# Editing a minibinder against transmembrane protein 129

A phenylalanine sits among leucine and isoleucine side chains on a helix of transmembrane protein 129 from Percomorphaceae. It belongs to a mostly helical site that mixes oily and charged residues, and facing it is a 73-residue minibinder with three helices.

Target sequence: MNSHFRLTYNRTLISTEYAELREKLHAPIRNAANVVIHQTITELFLETFRAQVDLNRPYTLPSGQEVEPCIGCMQAPAGTKLLRLCHAEGADTESECQQCFCRPMWCLSCLGRWFASRQDQQRPETWLSSRVPCPTCRAKFCILDICVVN

Starting binder: SDKEILKEIKEKVKELEKLAKEGKYDEVFEVLKEILEIAKESDDPNILIEVLFAMMFVIIVIRREEKEEEQNQ

This is the structural model for those sequences.
């Protein structure tokens, strides 16, 4: 079975369905954060954010290192490490994603809330594909660069 | 009701996420089609936002698969 052909076909079909959904949602998207009272759009985003990060490769701490508490909440282990794993197409010398050299300092929930806070609140459809600066060193990263520490 | 529809969509989103983690991309797409079919009947913004994030999840999953194919070629 030709997996490349099937992925191309599915991408086209998904794009059509996405455009129809966006048209249906045009006005409600602009007000969505104000309508979802019991679960904020950030909380809904975090569910999808965690599921995407779970698809990334894990990060193993160097021997002799232990996971520190998250500096954001102090309630959870700092279970995320940023590595430059995304590649800009054709950009060998000018990648917009940057290597972050910080040790693991943030839990996934705090990093996800930071990620959401840097987004256009009127355009939630753009959040998963966006780049944001590391909260500590400001190196730009995207969701593909987030590794769970195991 | 919209609450029951939302619950069904959330369950299917969890199934979709599990299938993606298992690399069963054809099944991911089939579950997404089921989600879209259920959502056609609703104008509830909570439901439509869930569907929007599910679609964005799948779009990024497809991009991951395409990137892996490029690296193996």
């Amino acid at each position: 079975m030709n997996s490349h052909f099937r992925l191309t076909y599915n991408r086209t079909l998904i794009s059509t369905e996405y455009a129809e959904l966006r048209e249906k949602l045009h006005a409600p998207i602009r007000n969505a954060a104000n309508v979802v009272i019991h679960q904020t759009i950030t909380e809904l985003f975090l569910e999808t954010f965690r599921a995407q990060v779970d698809l990334n490769r894990p990060y193993t701490l160097p021997s002799g290192q232990e996971v520190e508490p998250c500096i954001g909440c102090m309630q959870a282990p700092a279970g995320t490490k940023l590595l430059r794993l995304c590649h800009a197409e054709g950009a060998d010398t000018e990648s917009e994603c940057q290597q972050c050299f910080c040790r693991p300092m943030w839990c996934l929930s705090c990093l996800g809330r930071w990620f959401a806070s840097r987004q256009d609140q009127q355009r939630p459809e753009t959040w998963l594909s966006s780049r944001v600066p590391c909260p500590t060193c400001r190196a730009k990263f995207c969701i593909l660069d987030i590794c769970v520490v195991n | 009701s919209d609450k029951e529809i939302l619950k069904e969509i959330k369950e299917k989103v969890k199934e979709l996420e599990k299938l993606a983690k298992e690399g069963k991309y054809d099944e991911v797409f089939e579950v997404l089609k089921e989600i879209l079919e259920i959502a056609k009947e609703s104008d509830d913004p909570n439901i439509l936002i869930e569907v929007l994030f599910a679609m964005m999840f799948v779009i990024i999953v497809i991009r991951r698969e395409e990137k892996e194919e490029e690296q193996n070629q």

Every structure and outcome here is a computational prediction, with no experimental check. Each design edits the parent sequence, meaning the best binder so far.

## Design 1: E69Y

Would E69Y count as an affinity-maturing edit?

Result: No, it erodes predicted affinity. Near the end of binder helix 3, Glu69 hydrogen-bonds to target Ser3, whereas tyrosine rests against target His4. Binder Lys21 also loses its salt bridge to target Asp54. The new ring apparently cannot make up for the lost polar contacts.

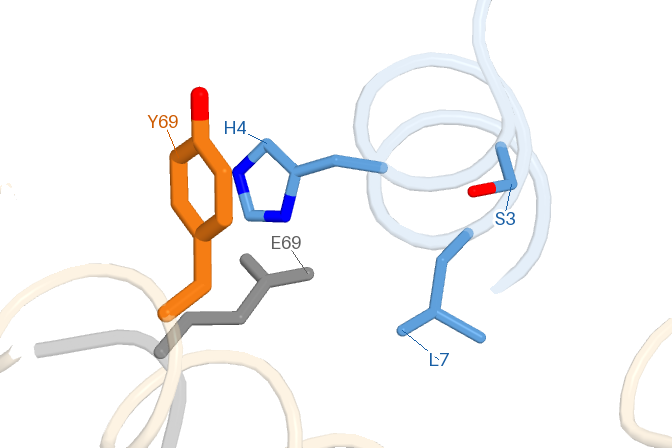
E69Y, with the old side chain in gray, the new one in orange, and target Ser3, His4 and Leu7 in blue. These views use one predicted model apiece and draw its polar contacts as dashes; a bond that most other predictions lack is treated as absent in the text.

## Design 2: E66F

What is the net effect on binding of E66F?

Result: No net effect is predicted, so the parent sequence stays. Glu66, on binder helix 3, forms a salt bridge with target Arg11, while phenylalanine finds no lasting partner. That bridge seems to contribute little.

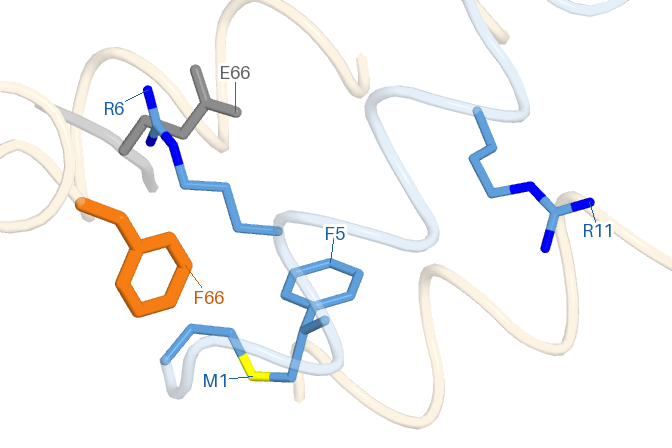
E66F beside target Phe5, Arg6 and Arg11.

## Design 3: I49L

Say we put I49L into the binder. Gain, loss, or no real change?

Result: A predicted gain. On binder helix 3, Ile49 touches target Ile41, and leucine reaches target Leu25 and Leu44 as well. Moving the branch one carbon outward probably fits this hydrophobic patch better, even though some polar contacts disappear elsewhere. I49L joins the parent sequence.

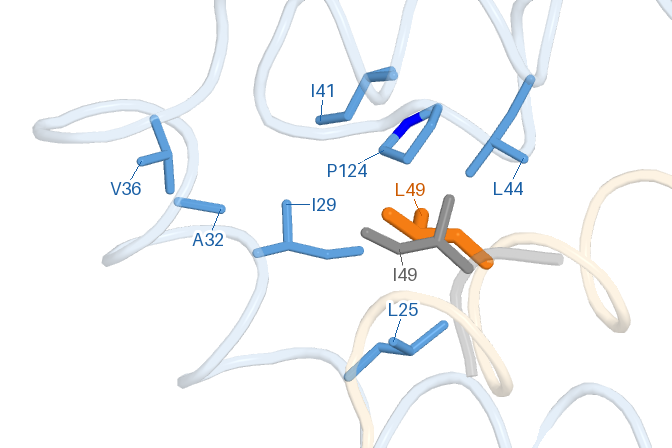
I49L among target Leu25, Ile41 and Leu44.

## Design 4: D26W

Does D26W mature affinity?

Result: No, computed affinity falls sharply. Asp26, on binder helix 2, lies against target Arg6 and forms a salt bridge with it. With tryptophan, the binder has no reliable placement. Lost charge, added bulk or both could be responsible.

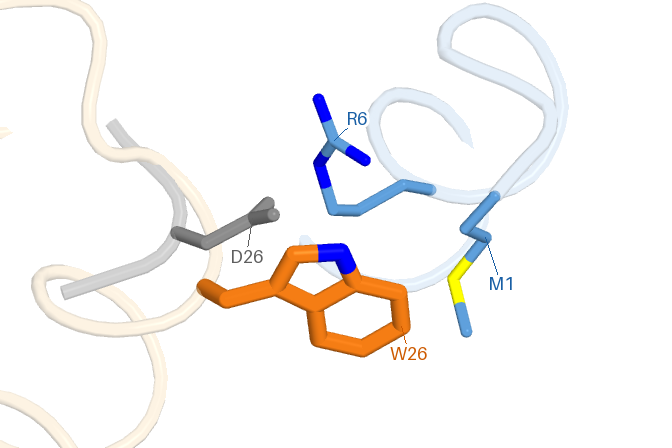
D26W laid onto the parent sequence's pose, near target Met1 and Arg6.

## Design 5: F53G and I60Q

What happens to binding when the parent sequence takes F53G and I60Q?

Result: A large predicted loss. On binder helix 3, Phe53 nestles among target Ile41, Leu44, Phe45, Thr48 and Pro124, while binder Ile60 meets target Gln52 and Ser129. The variant's pose is uncertain. Glycine removes the ring and tends to destabilize helices, but the polar glutamine may share the blame.

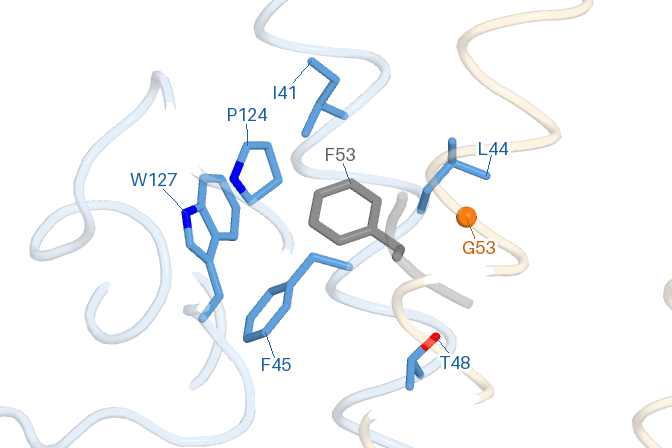
F53G facing target Ile41, Leu44, Phe45 and Pro124.

## Design 6: L48R and R64E

Suppose we introduce L48R and R64E. Does binding rise, fall or hold?

Result: It falls steeply in the prediction. Both edits lie on binder helix 3. Leu48 contacts target Leu21, Lys24 and Leu25, and binder Arg64 hydrogen-bonds to target Gln52 and Asn56. No dependable pose emerges afterward. Either putting charge among leucines or reversing the charge at 64 could explain it.

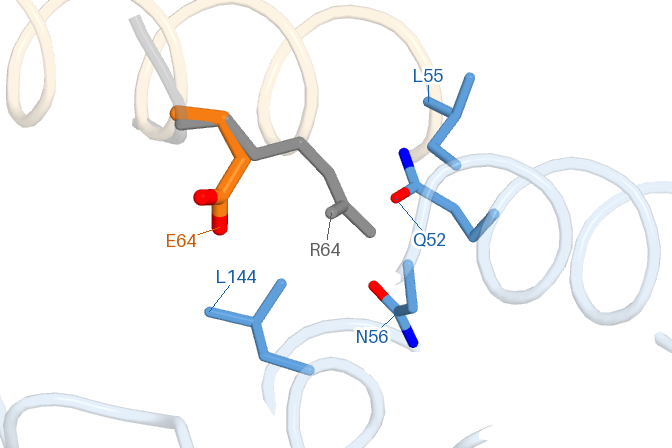
R64E laid onto the parent sequence's pose, with target Gln52, Leu55, Asn56 and Leu144.

## Design 7: F53I and R64N

Would F53I with R64N improve affinity?

Result: No, modelled affinity drops heavily, and the binder cannot be placed with confidence. Isoleucine may underfill the space beside target Phe45, and asparagine may be too short for arginine's hydrogen bonds. This pairing cannot separate the two effects.

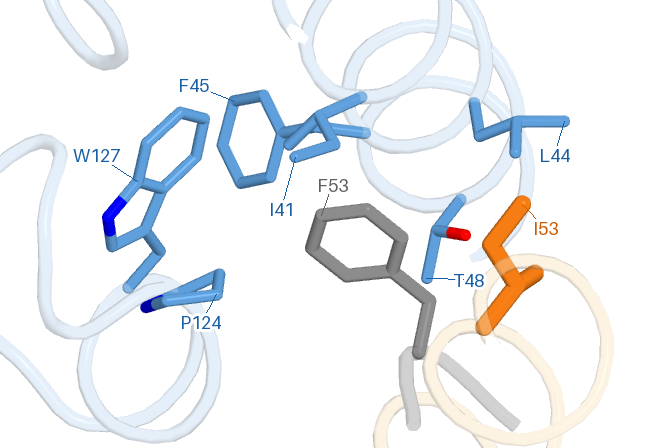
F53I near target Leu44, Phe45, Thr48 and Pro124.

## Design 8: F57R

What does F57R do to binding overall?

Result: A large net loss is predicted. Phe57, midway along binder helix 3, lies against target Thr48, Ala51, Gln52 and Leu55. Arginine alone is enough to leave the pose unresolved, suggesting that this surface suits a flat, nonpolar ring much better than a flexible, charged chain.

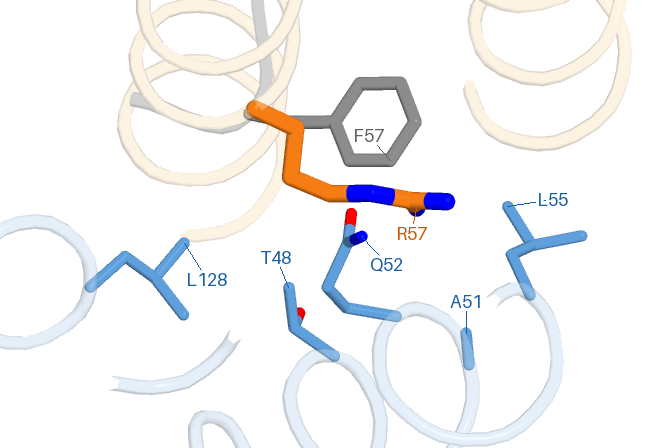
F57R beside target Thr48, Ala51, Gln52 and Leu55.

## Design 9: F57I and K67L

Say we make F57I and K67L. Gain, loss, or no real change?

Result: A large computed loss. Of the ring's former partners, binder Ile57 keeps only target Thr48. Farther along helix 3, Leu67 settles against target His87, which lysine only grazed. Salt bridges to target Glu47 and Asp54 also vanish. Reduced packing at 57 is a plausible cause, though it is not isolated.

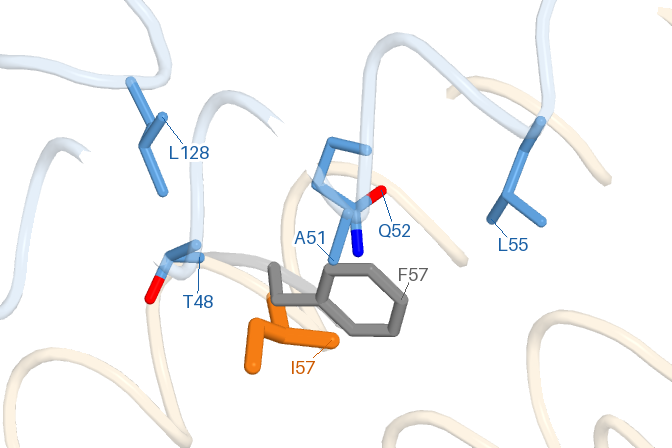
F57I with target Thr48, Ala51, Gln52 and Leu55.

## Design 10: M56Y and I59V

Is M56Y plus I59V an affinity-maturing pair?

Result: No, it severely erodes predicted affinity. On binder helix 3, Met56 touches target Glu125 and Leu128, and binder Ile59 touches target Ile14. The variant has no trustworthy pose. A rigid tyrosine may not fit where methionine bends, while valine offers less packing surface.

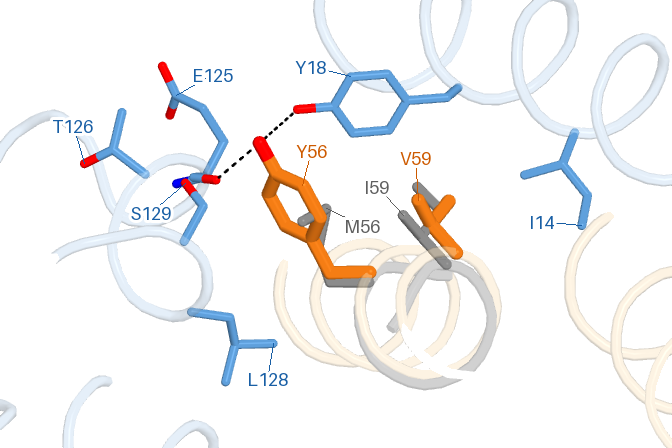
M56Y and I59V near target Ile14, Tyr18, Glu125 and Leu128.

## Design 11: S42D and V58M

What is the net effect of S42D with V58M?

Result: A large loss in modelled binding. Ser42, in a binder loop, brushes target Lys24, whereas aspartate holds no stable contact. On binder helix 3, Met58 meets target Ile14 just as valine does. Elsewhere, packing shifts and binder Lys10 loses its salt bridge, but the contacts do not readily explain so large a drop.

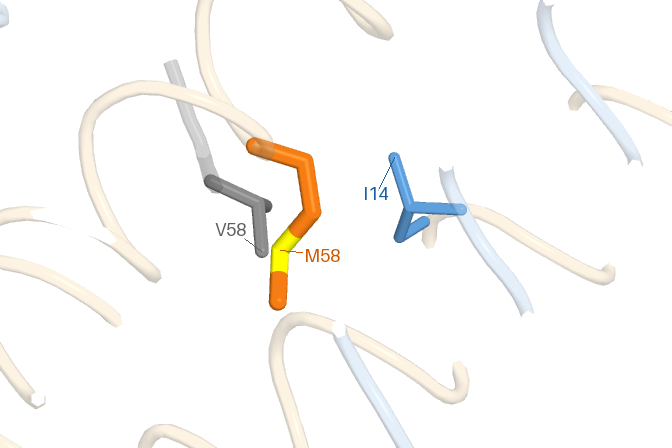
V58M against target Ile14.

## Design 12: K10R and L52F

With K10R and L52F in the binder, does binding rise, fall or hold?

Result: It is predicted to fall. On binder helix 1, Arg10 fails to keep lysine's salt bridge with target Glu47. On helix 3, Phe52 retains most of leucine's neighbours but loses target Tyr18. Binder Leu49 and Phe53 also shed contacts, so the larger ring may disturb nearby packing.

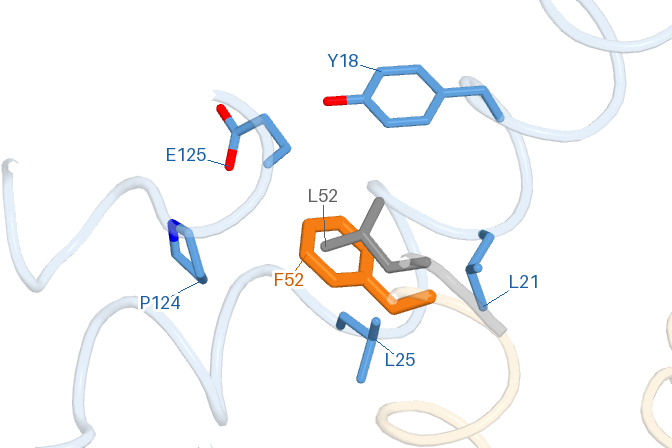
L52F among target Tyr18, Leu21, Leu25 and Pro124.

## Design 13: I62K

Would I62K mature affinity?

Result: No, predicted affinity stays about flat, and the edit is not kept. Ile62, on binder helix 3, contacts target Leu7 and Arg11, while lysine lies against target Thr12 instead. Its long carbon chain may supply comparable packing.

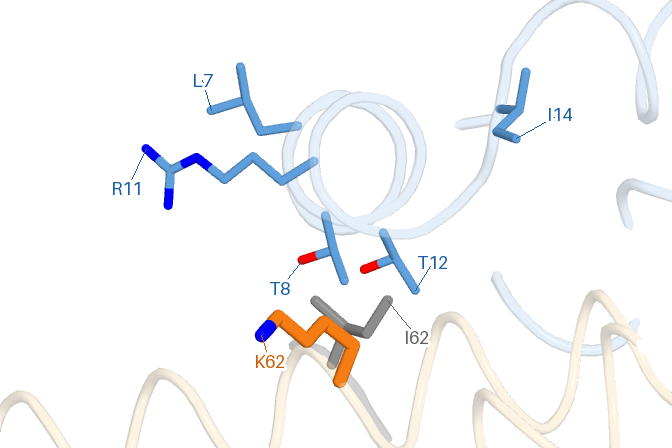
I62K near target Leu7, Arg11 and Thr12.

## Design 14: R64K and E69R

Where does binding end up after R64K and E69R?

Result: At a predicted net loss. Binder Lys64 hydrogen-bonds to the backbone of target Leu55, giving up arginine's bonds to target Gln52 and Asn56. Binder Arg69 gains a hydrogen bond to target Ser3, which glutamate now only skims. Arginine's branched tip may matter at 64 beyond its charge, although the edit at 69 could also cost something.

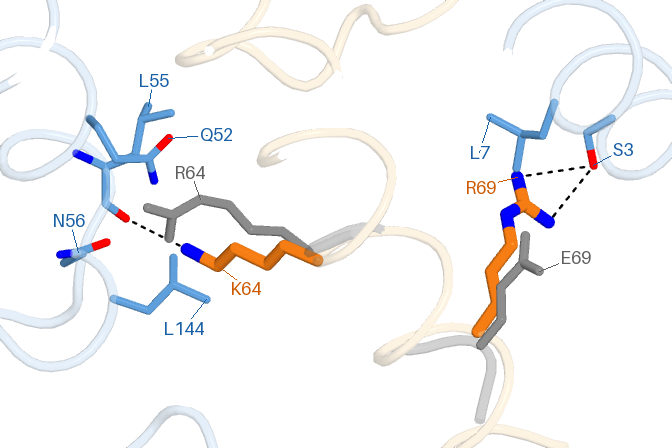
R64K and E69R with target Ser3, Gln52, Leu55 and Asn56.

## Design 15: E50F and F57Y

Say we combine E50F and F57Y. Gain, loss, or no real change?

Result: A large predicted loss, with no convincing pose. Glu50, on binder helix 3, sits near the like-charged target Glu47, so replacing it might seem helpful. However, phenylalanine may fit poorly there, or tyrosine's hydroxyl may be unwelcome in the space binder Phe57 occupies.

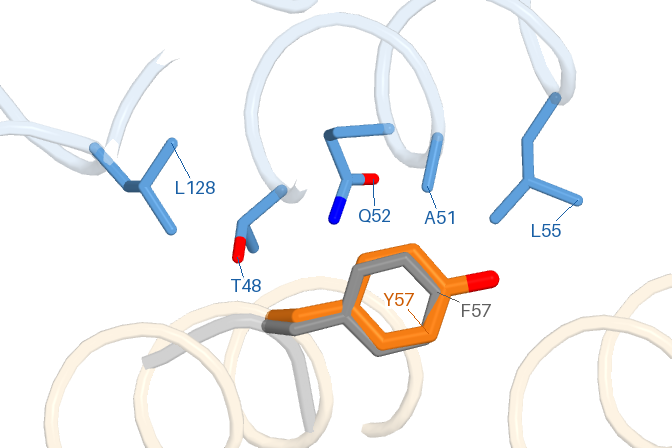
F57Y facing target Thr48, Ala51, Gln52 and Leu55.

## Design 16: F53I and M56H

Do F53I and M56H together improve affinity?

Result: No, expected affinity is far lower, and the binder's position becomes uncertain. The pair removes the ring beside target Phe45 and puts a stiffer, more polar residue by target Leu128. Both could weaken hydrophobic packing.

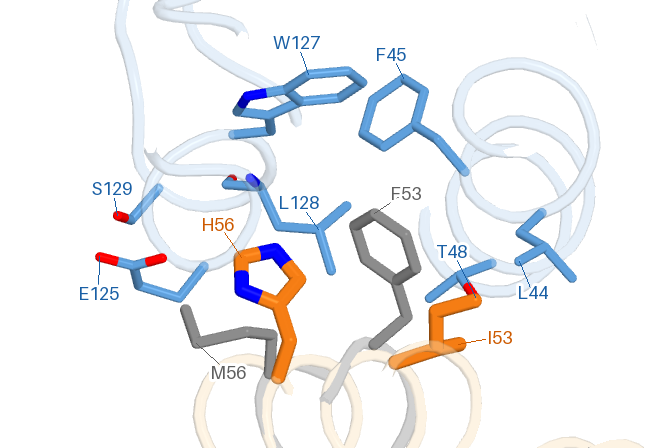
M56H and F53I laid onto the parent sequence's pose, near target Phe45, Glu125 and Leu128.

## Design 17: E17Y and R63K

What is the net effect of giving the parent sequence E17Y and R63K?

Result: A net gain in predicted binding. On binder helix 1, Tyr17 keeps glutamate's contact with target Ala51 and adds a hydrogen bond to target Thr48. On helix 3, Arg63 sits near the like-charged target Arg11, whereas Lys63 has no regular target partner. The new bond, reduced repulsion or both may outweigh the loss of binder Lys10's salt bridge. Both edits carry forward.

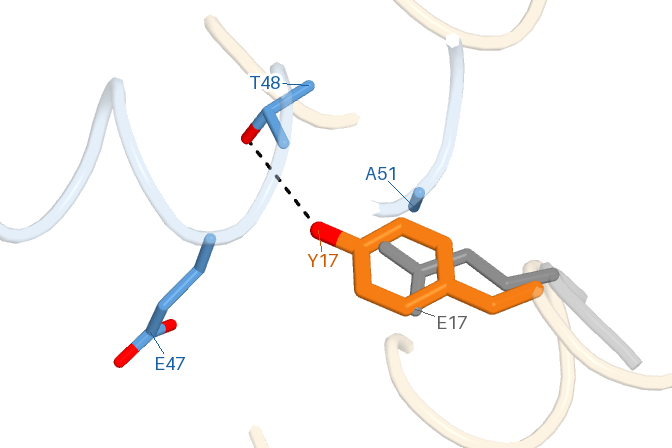
E17Y beside target Glu47, Thr48 and Ala51.

## Design 18: P45F and E50R

Suppose we add P45F and E50R. Does binding rise, fall or hold?

Result: It is predicted to rise. At the start of binder helix 3, Pro45 touches target Pro28, and phenylalanine extends that contact to target Leu25, Ile29, Ile37 and Ile41. Binder Arg50 still rests on target Leu44 but turns the like-charge pairing with target Glu47 into a salt bridge. Either could drive the gain, and both join the parent sequence.

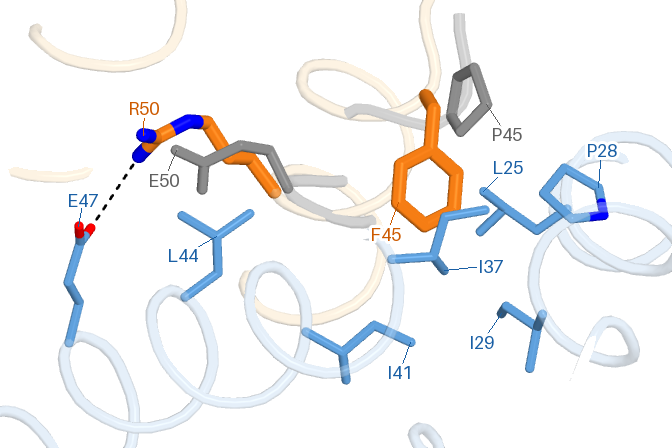
P45F and E50R with target Leu25, Pro28, Ile29, Ile37, Ile41 and Glu47.

## Design 19: I59Q and E66Q

Would I59Q with E66Q count as affinity-maturing?

Result: No, computed affinity stays about level, and neither edit is kept. Binder Gln59 gives up isoleucine's contact with target Ile14, and binder Gln66 only brushes target Arg11, where glutamate forms a salt bridge. These contacts appear dispensable.

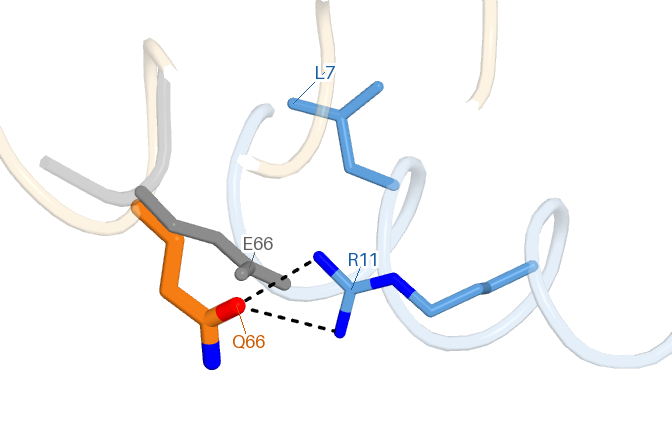
E66Q near target Leu7 and Arg11.

## The best design

Design 18 is the best overall. It carries E17Y, P45F, I49L, E50R and R63K, and is predicted to bind far better than the starting binder.

Final sequence: SDKEILKEIKEKVKELYKLAKEGKYDEVFEVLKEILEIAKESDDFNILLRVLFAMMFVIIVIKREEKEEEQNQ

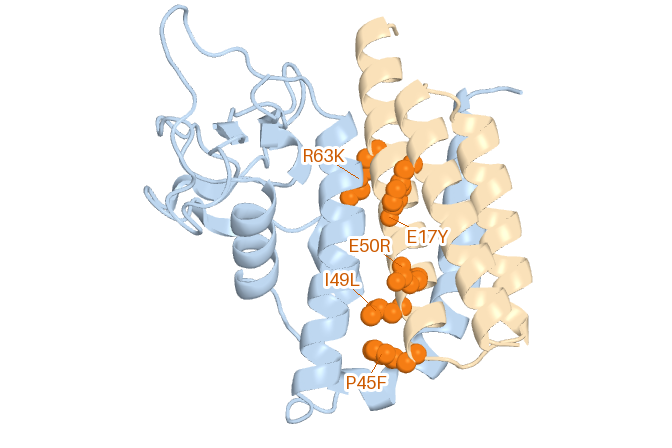
The final complex, with the target in pale blue, the binder in pale orange and the side chains that differ from the start as orange spheres.

## What this target wants from a binder

The predictions favor a hydrophobic face along binder helix 3. Leucine at 49 is the one improvement shown in isolation, and phenylalanine at 45, introduced as part of a pair, covers the neighbouring oily patch. They also favor keeping binder Phe57, along with Leu48, Leu52, Phe53 and Met56, although the evidence for the latter group comes from paired edits.

Around that face, they favor matched polar partners: binder Asp26 with target Arg6, binder Arg50 with target Glu47, binder Tyr17 with target Thr48, and binder Arg64 with target Gln52 and Asn56. Binder positions 59, 62 and 66 look more forgiving.

The clearest edits to avoid, according to the predictions, are arginine at 57, tryptophan at 26 and, less severely, tyrosine at 69. Every design that shrinks binder Phe53, puts a ring at 56, or replaces Phe57 or Arg64 also fares worse.